Student: The target is a sugar phosphate isomerase/epimerase from Chloroflexota: MMAELDTYWVQHGGGDPAFWIRRMTNRMPVVHLKDMTIQDHNIQVMAEVGEGNLNWPAILDACREANVEWYAVEQDICQRDPFESLAISYRNLKAMGLQ

The starting binder is a nanobody: DVQLVESGGGLVNPGGSLRLSCAASGRTSSIFLMGWFRQAPGKEREFVVAIDIGGRTYDAVSLEGRFTISRDNAKNTVYLQINSLRPEDTAVYYCASSNILVENPRYFPLIMDYWGQGTLVTVSS

Where do they meet?

Tutor: At a target strand, Trp70 to Glu74, and a helical face bearing Phe83, Leu86, Ala87, Tyr90 and Lys94. The binder's CDR3 pairs with the strand through backbone hydrogen bonds and covers the helix, while CDR1 and CDR2 meet Trp70. Numbering is sequential along each chain, with no antibody scheme. All structures and binding effects here come from computation rather than measurement.

Student: What do the binder substitutions S30F and R106M do?

Tutor: This variant scores far below the start. Binder Ser30 originally makes a backbone hydrogen bond to target Trp70, and binder Arg106 grazes target Asp81 and Phe83. The variant cannot be placed reliably, so the cause is unclear.

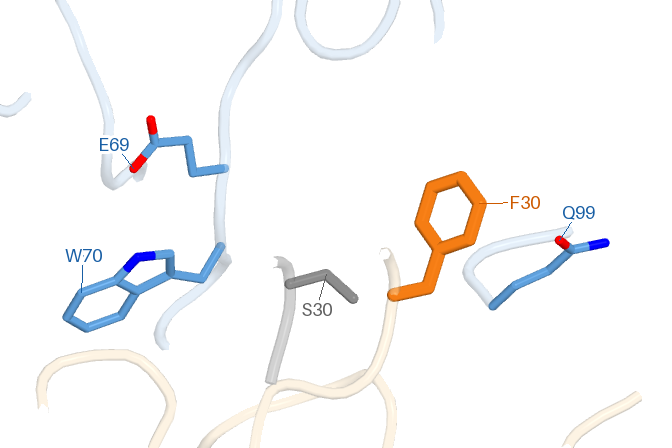
S30F is shown near target Glu69, Trp70 and Gln99, with the old side chain gray, the new one orange and target residues blue. Dashes in these pictures mark polar contacts in a single prediction; the text counts only contacts that most of the models share.

Student: What about S29G with I100L?

Tutor: Predicted affinity is far lower than at the start. The replaced Ser29 has a backbone hydrogen bond to target Trp70, and the replaced Ile100 rests against target Val73 and Tyr90. No trustworthy structure emerges to show what changes.

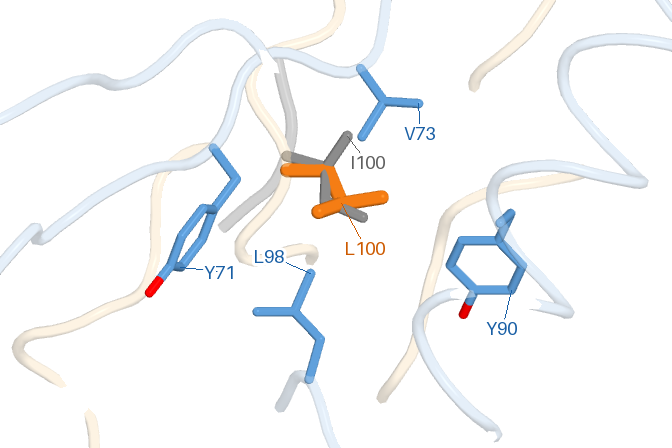
I100L is shown with target Tyr71, Val73, Tyr90 and Leu98.

Student: And S30R with Y107M?

Tutor: The pair is predicted to be advantageous and becomes the current lead. Binder Arg30 trades the bond to target Trp70 for contact with Glu69 and a hydrogen bond to the target's Gln99 backbone. Binder Met107 keeps target Phe83 and Leu86 and adds Ala87 and Tyr90. Arginine plausibly suits its acidic neighbor, and flexible methionine the nonpolar helix face, but neither is tested alone.

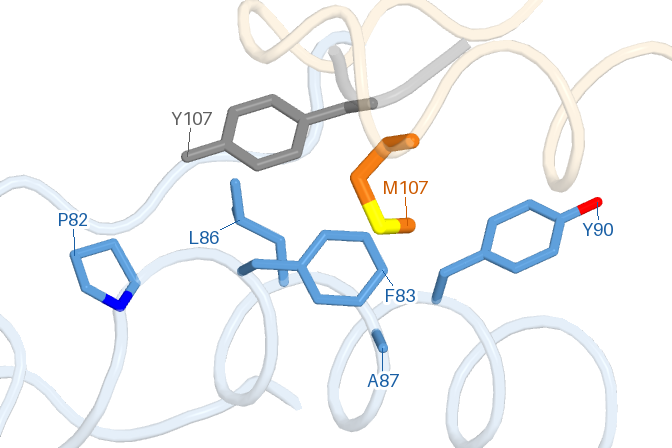
Y107M appears beside target Pro82, Phe83, Leu86, Ala87 and Tyr90.

Student: How do S29E and R106I fare?

Tutor: They score far below the current lead. Binder position 29 loses its hydrogen bond to target Glu69, and the two glutamates may repel. Binder Ile106 still touches target Phe83 but lacks arginine's charge.

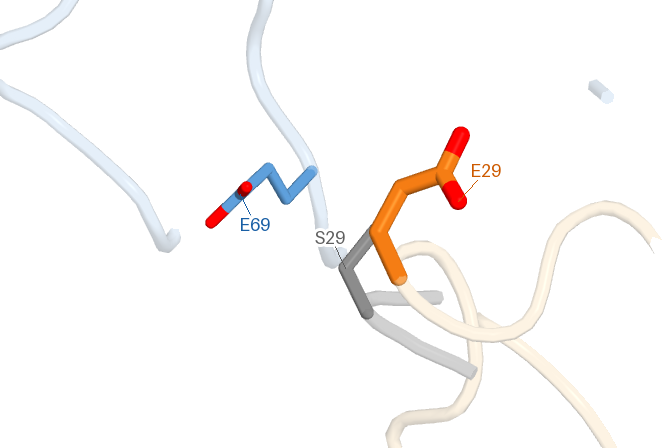
S29E is drawn with target Glu69.

Student: What follows from F32Y and N104R?

Tutor: They are predicted to be tolerated, and the current lead stays. Binder Phe32 touches target Val30, Trp70, Tyr71 and Ala72, whereas tyrosine keeps only Trp70. Binder Arg104 retains target Leu86 and adds Pro82, so losses and gains may cancel.

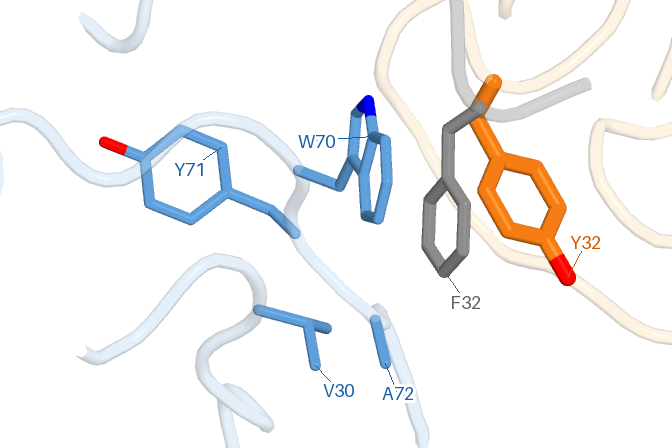
F32Y is shown with target Val30, Trp70, Tyr71 and Ala72.

Student: And R30S with R106E?

Tutor: By the model, this variant is far less likely to bind. Binder Ser30 loses the bond to target Gln99 and only brushes Glu69, while binder Glu106 hardly reaches target Phe83. Losing both positive charges and adding a negative one probably suits this acidic site poorly.

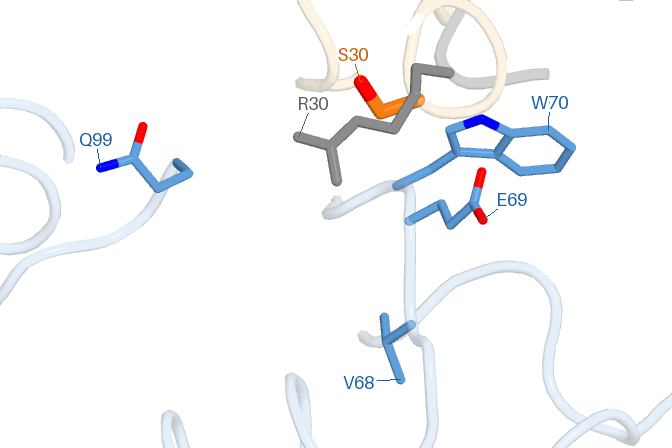
R30S appears near target Val68, Glu69, Trp70 and Gln99.

Student: What about F32G with I53A?

Tutor: Predicted affinity is higher, and both enter the current lead. Binder Gly32 gives up the ring's contacts, merely skimming target Trp70, while binder Ala53 still touches that tryptophan. Binder Leu101 now meets it too, and binder Arg30 gains a bond to the target's Glu69 backbone. Smaller side chains may let neighboring loops settle better.

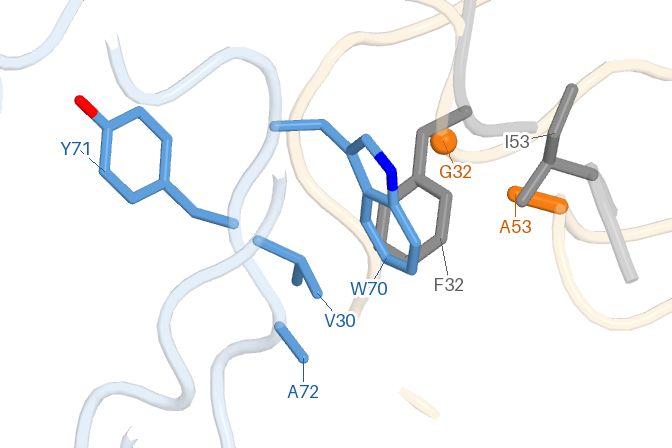
F32G and I53A are shown with target Val30, Trp70, Tyr71 and Ala72.

Student: How about M107L and I111F?

Tutor: They score below the current lead. Binder Leu107 keeps target Phe83 and Leu86 but loses Ala87 and Tyr90, perhaps for lack of methionine's reach. Binder Phe111 adds target Ala87 and a backbone bond to Tyr90, yet the pair still falls short.

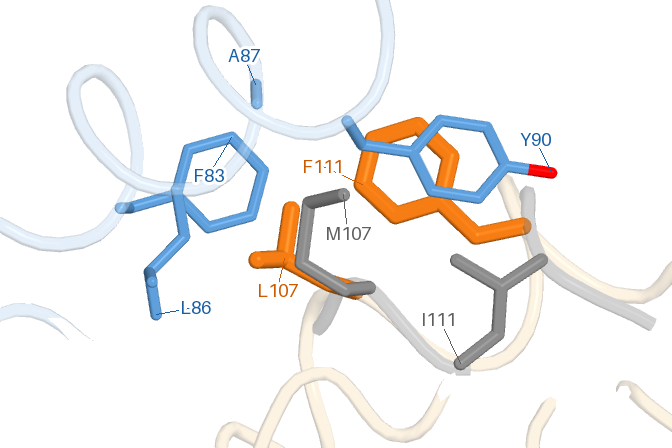
M107L and I111F appear with target Phe83, Leu86, Ala87 and Tyr90.

Student: What do G32L and N99G do?

Tutor: They are predicted to be severely damaging. Binder Asn99 normally touches target Trp70 and bonds to the backbones of target Tyr71 and Gln99. Glycine could loosen that anchor, and leucine could crowd Trp70, but the variant yields no dependable structure to check.

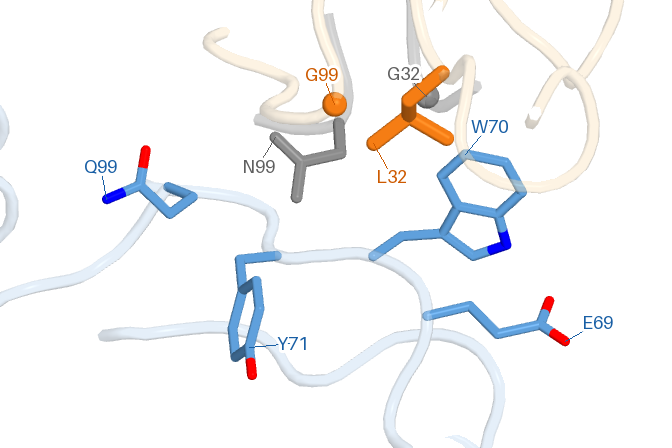
N99G and G32L are drawn with target Glu69, Trp70, Tyr71 and Gln99.

Student: And N99K with I111R?

Tutor: Predicted affinity is far lower. Long, charged side chains replace the binder's strand-bound Asn99 and its Ile111, which lies against target Tyr90. Either might fit badly, though the resulting placement is too uncertain to tell.

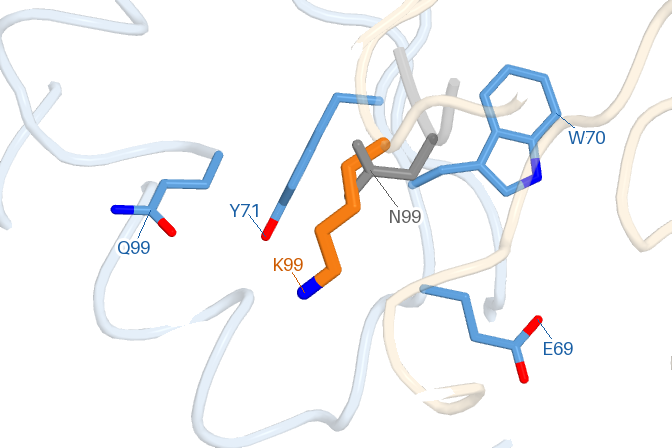
N99K is shown near target Glu69, Trp70, Tyr71 and Gln99.

Student: What happens with I100M and R106F?

Tutor: The model makes this variant less likely to bind. Binder Met100 adds target Leu93 to Tyr90 and Leu98, and binder Phe106 keeps target Phe83. These contacts don't explain the decline; the lost charge may matter.

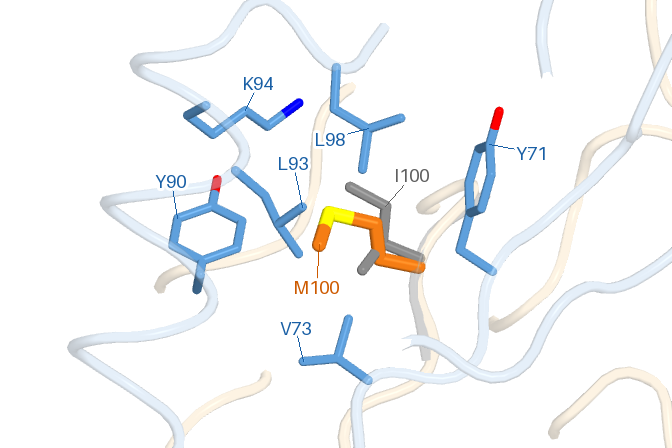
I100M appears among target Tyr71, Val73, Tyr90, Leu93, Lys94 and Leu98.

Student: And I100V with L101Q?

Tutor: This variant scores above the current lead and replaces it. The binder's smaller Val100 keeps target Tyr90 and exchanges Leu98 for Val73. Binder Gln101, like leucine, touches target Trp70 and pairs with Tyr71 and Val73 through its backbone, which needs no nonpolar side chain. Binder Arg106 also gains a salt bridge to target Asp81, which may contribute.

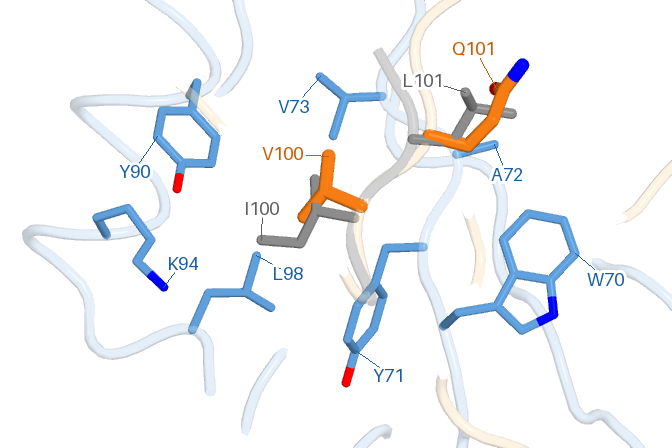
L101Q and I100V are shown with target residues including Trp70, Tyr71, Val73 and Tyr90.

Student: What about G32R and L110E?

Tutor: Together they are predicted to be very damaging. Binder Arg32 presses against target Trp70, possibly displacing binder Ala53 and Asn99, which both lose that contact. Binder position 110 leaves target Phe83 and only grazes Lys94, suggesting that glutamate cannot fill leucine's nonpolar role.

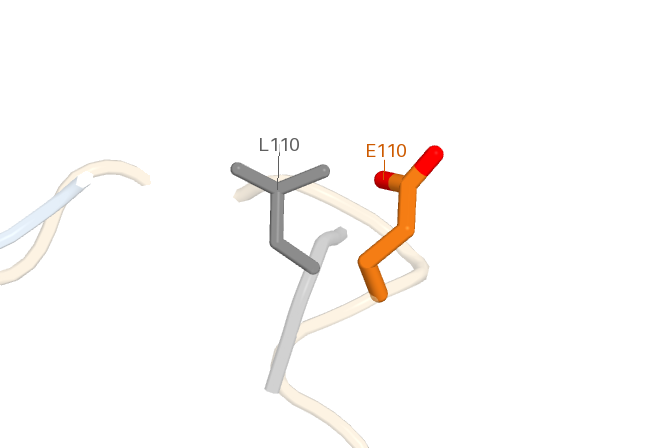
L110E is shown with the old binder laid onto the new pose and no target residue close enough to draw.

Student: How do I31V and N104D compare?

Tutor: Predicted affinity is about the same, so neither is kept. Binder position 31 only skims target Trp70 either way. Binder position 104 eases away from target Leu86, suggesting that this contact matters little.

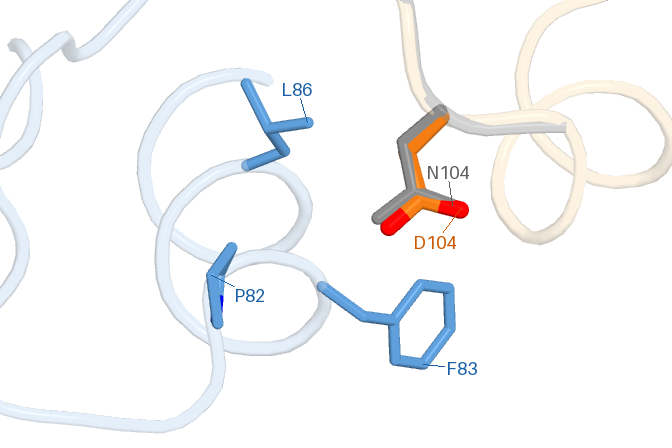
N104D appears beside target Pro82, Phe83 and Leu86.

Student: And R30P with N99R?

Tutor: They score far below the current lead. Binder Pro30 loses arginine's bonds to the backbones of target Glu69 and Gln99. Binder Arg99 finds the backbones of target Val68 and Glu69 but abandons Trp70 and Gln99. The salt bridge to target Asp81 also goes, and the new bonds apparently cannot compensate.

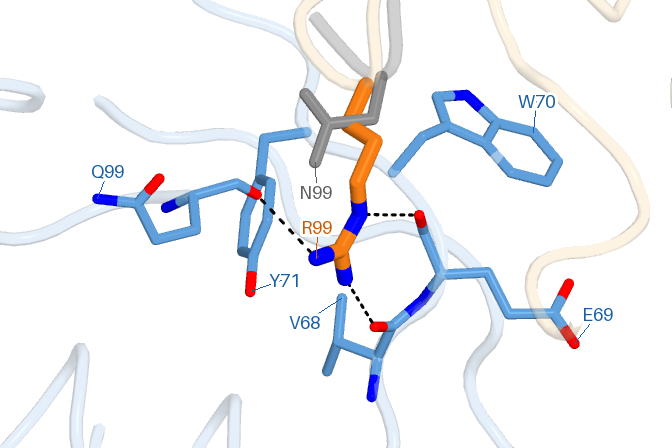
N99R is drawn with target Val68, Glu69, Trp70, Tyr71 and Gln99.

Student: What comes of A53I and V100P?

Tutor: The variant is much less likely to bind, by the model. Binder position 53 touches target Trp70 as before. Binder Pro100 keeps target Tyr90 but trades Val73 for Gln99, and CDR1 loses contacts with target Glu69. Proline's constrained backbone may distort the paired strand.

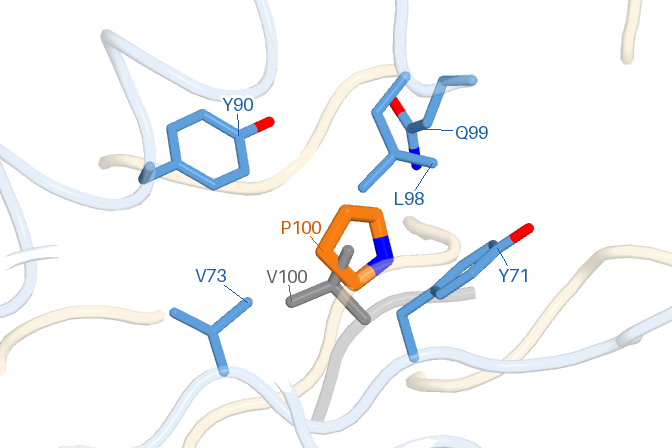
V100P is shown among target Tyr71, Val73, Tyr90, Leu98 and Gln99.

Student: What about N99Q with R106I?

Tutor: Predicted affinity is much lower. The binder's new glutamine still pairs with target Tyr71, but its other hydrogen bond moves from target Gln99 to Glu69, and binder Arg30 loses its bonds to both. The longer amide may intrude on CDR1. Meanwhile, binder Ile106 keeps target Phe83 but cannot form the salt bridge to Asp81.

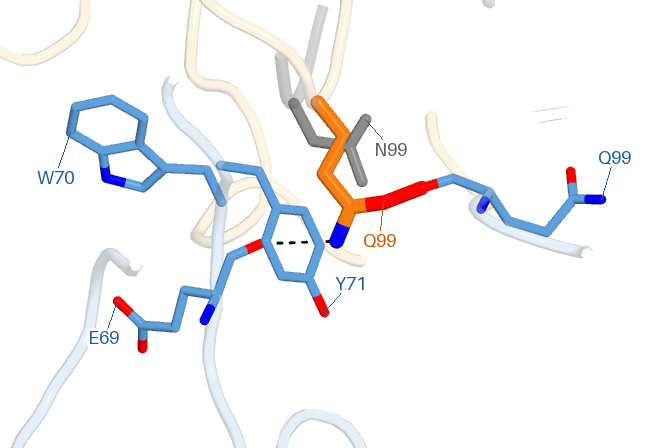
N99Q appears near target Glu69, Trp70, Tyr71 and Gln99.

Student: And S29T with I111V?

Tutor: These are predicted to be tolerated, leaving the current lead in place. Binder Thr29 preserves a hydroxyl and the bond to target Glu69, while binder Val111 preserves nonpolar contact with target Tyr90.

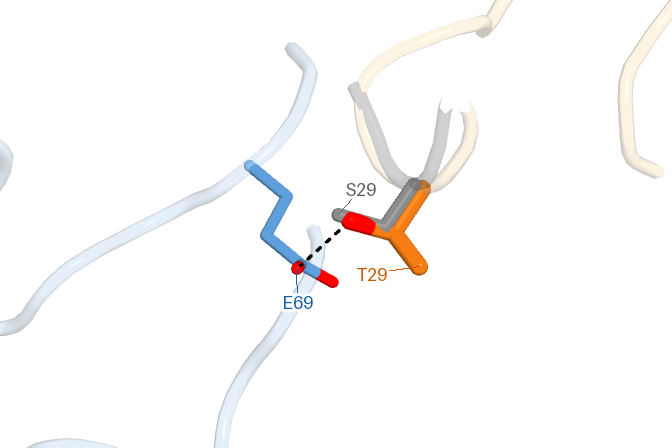
S29T is drawn with target Glu69.

Student: Which design comes out best overall?

Tutor: The one carrying S30R, F32G, I53A, I100V, L101Q and Y107M, with a confidently modelled interface and predicted affinity far higher than at the start: DVQLVESGGGLVNPGGSLRLSCAASGRTSRIGLMGWFRQAPGKEREFVVAIDAGGRTYDAVSLEGRFTISRDNAKNTVYLQINSLRPEDTAVYYCASSNVQVENPRMFPLIMDYWGQGTLVTVSS

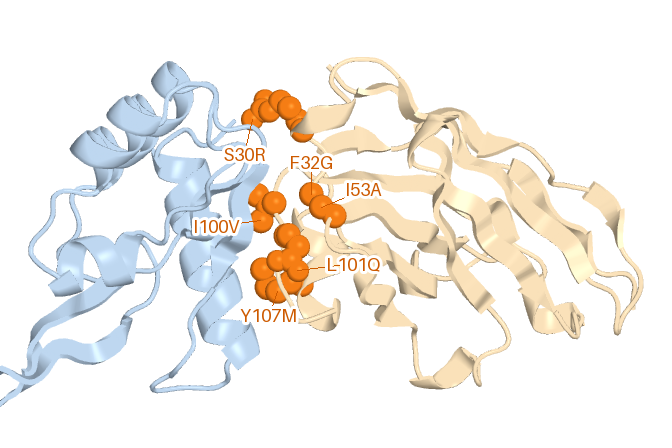
The whole complex shows the target in pale blue and the binder in pale orange, with side chains that differ from the start as orange spheres.

Student: What does this target want from a binder?

Tutor: The predictions favor a CDR3 that pairs with the target strand, using a short amide at Asn99, compact nonpolar Val100 and the backbone of Gln101. Against the helix they favor the binder's flexible Met107 and nonpolar residues at 110 and 111. Around target Trp70, they prefer small residues at binder positions 32 and 53. Polar partners complete the fit: a hydroxyl at binder position 29 and arginine at 30 for target Glu69, binder Arg106 for target Asp81, and binder Asp113 for target Lys94.

They disfavor variants that replace binder Asn99 or either arginine, put proline at 30 or 100, or put glutamate at 29, 106 or 110. Because the substitutions come in pairs, each single-position preference remains an inference.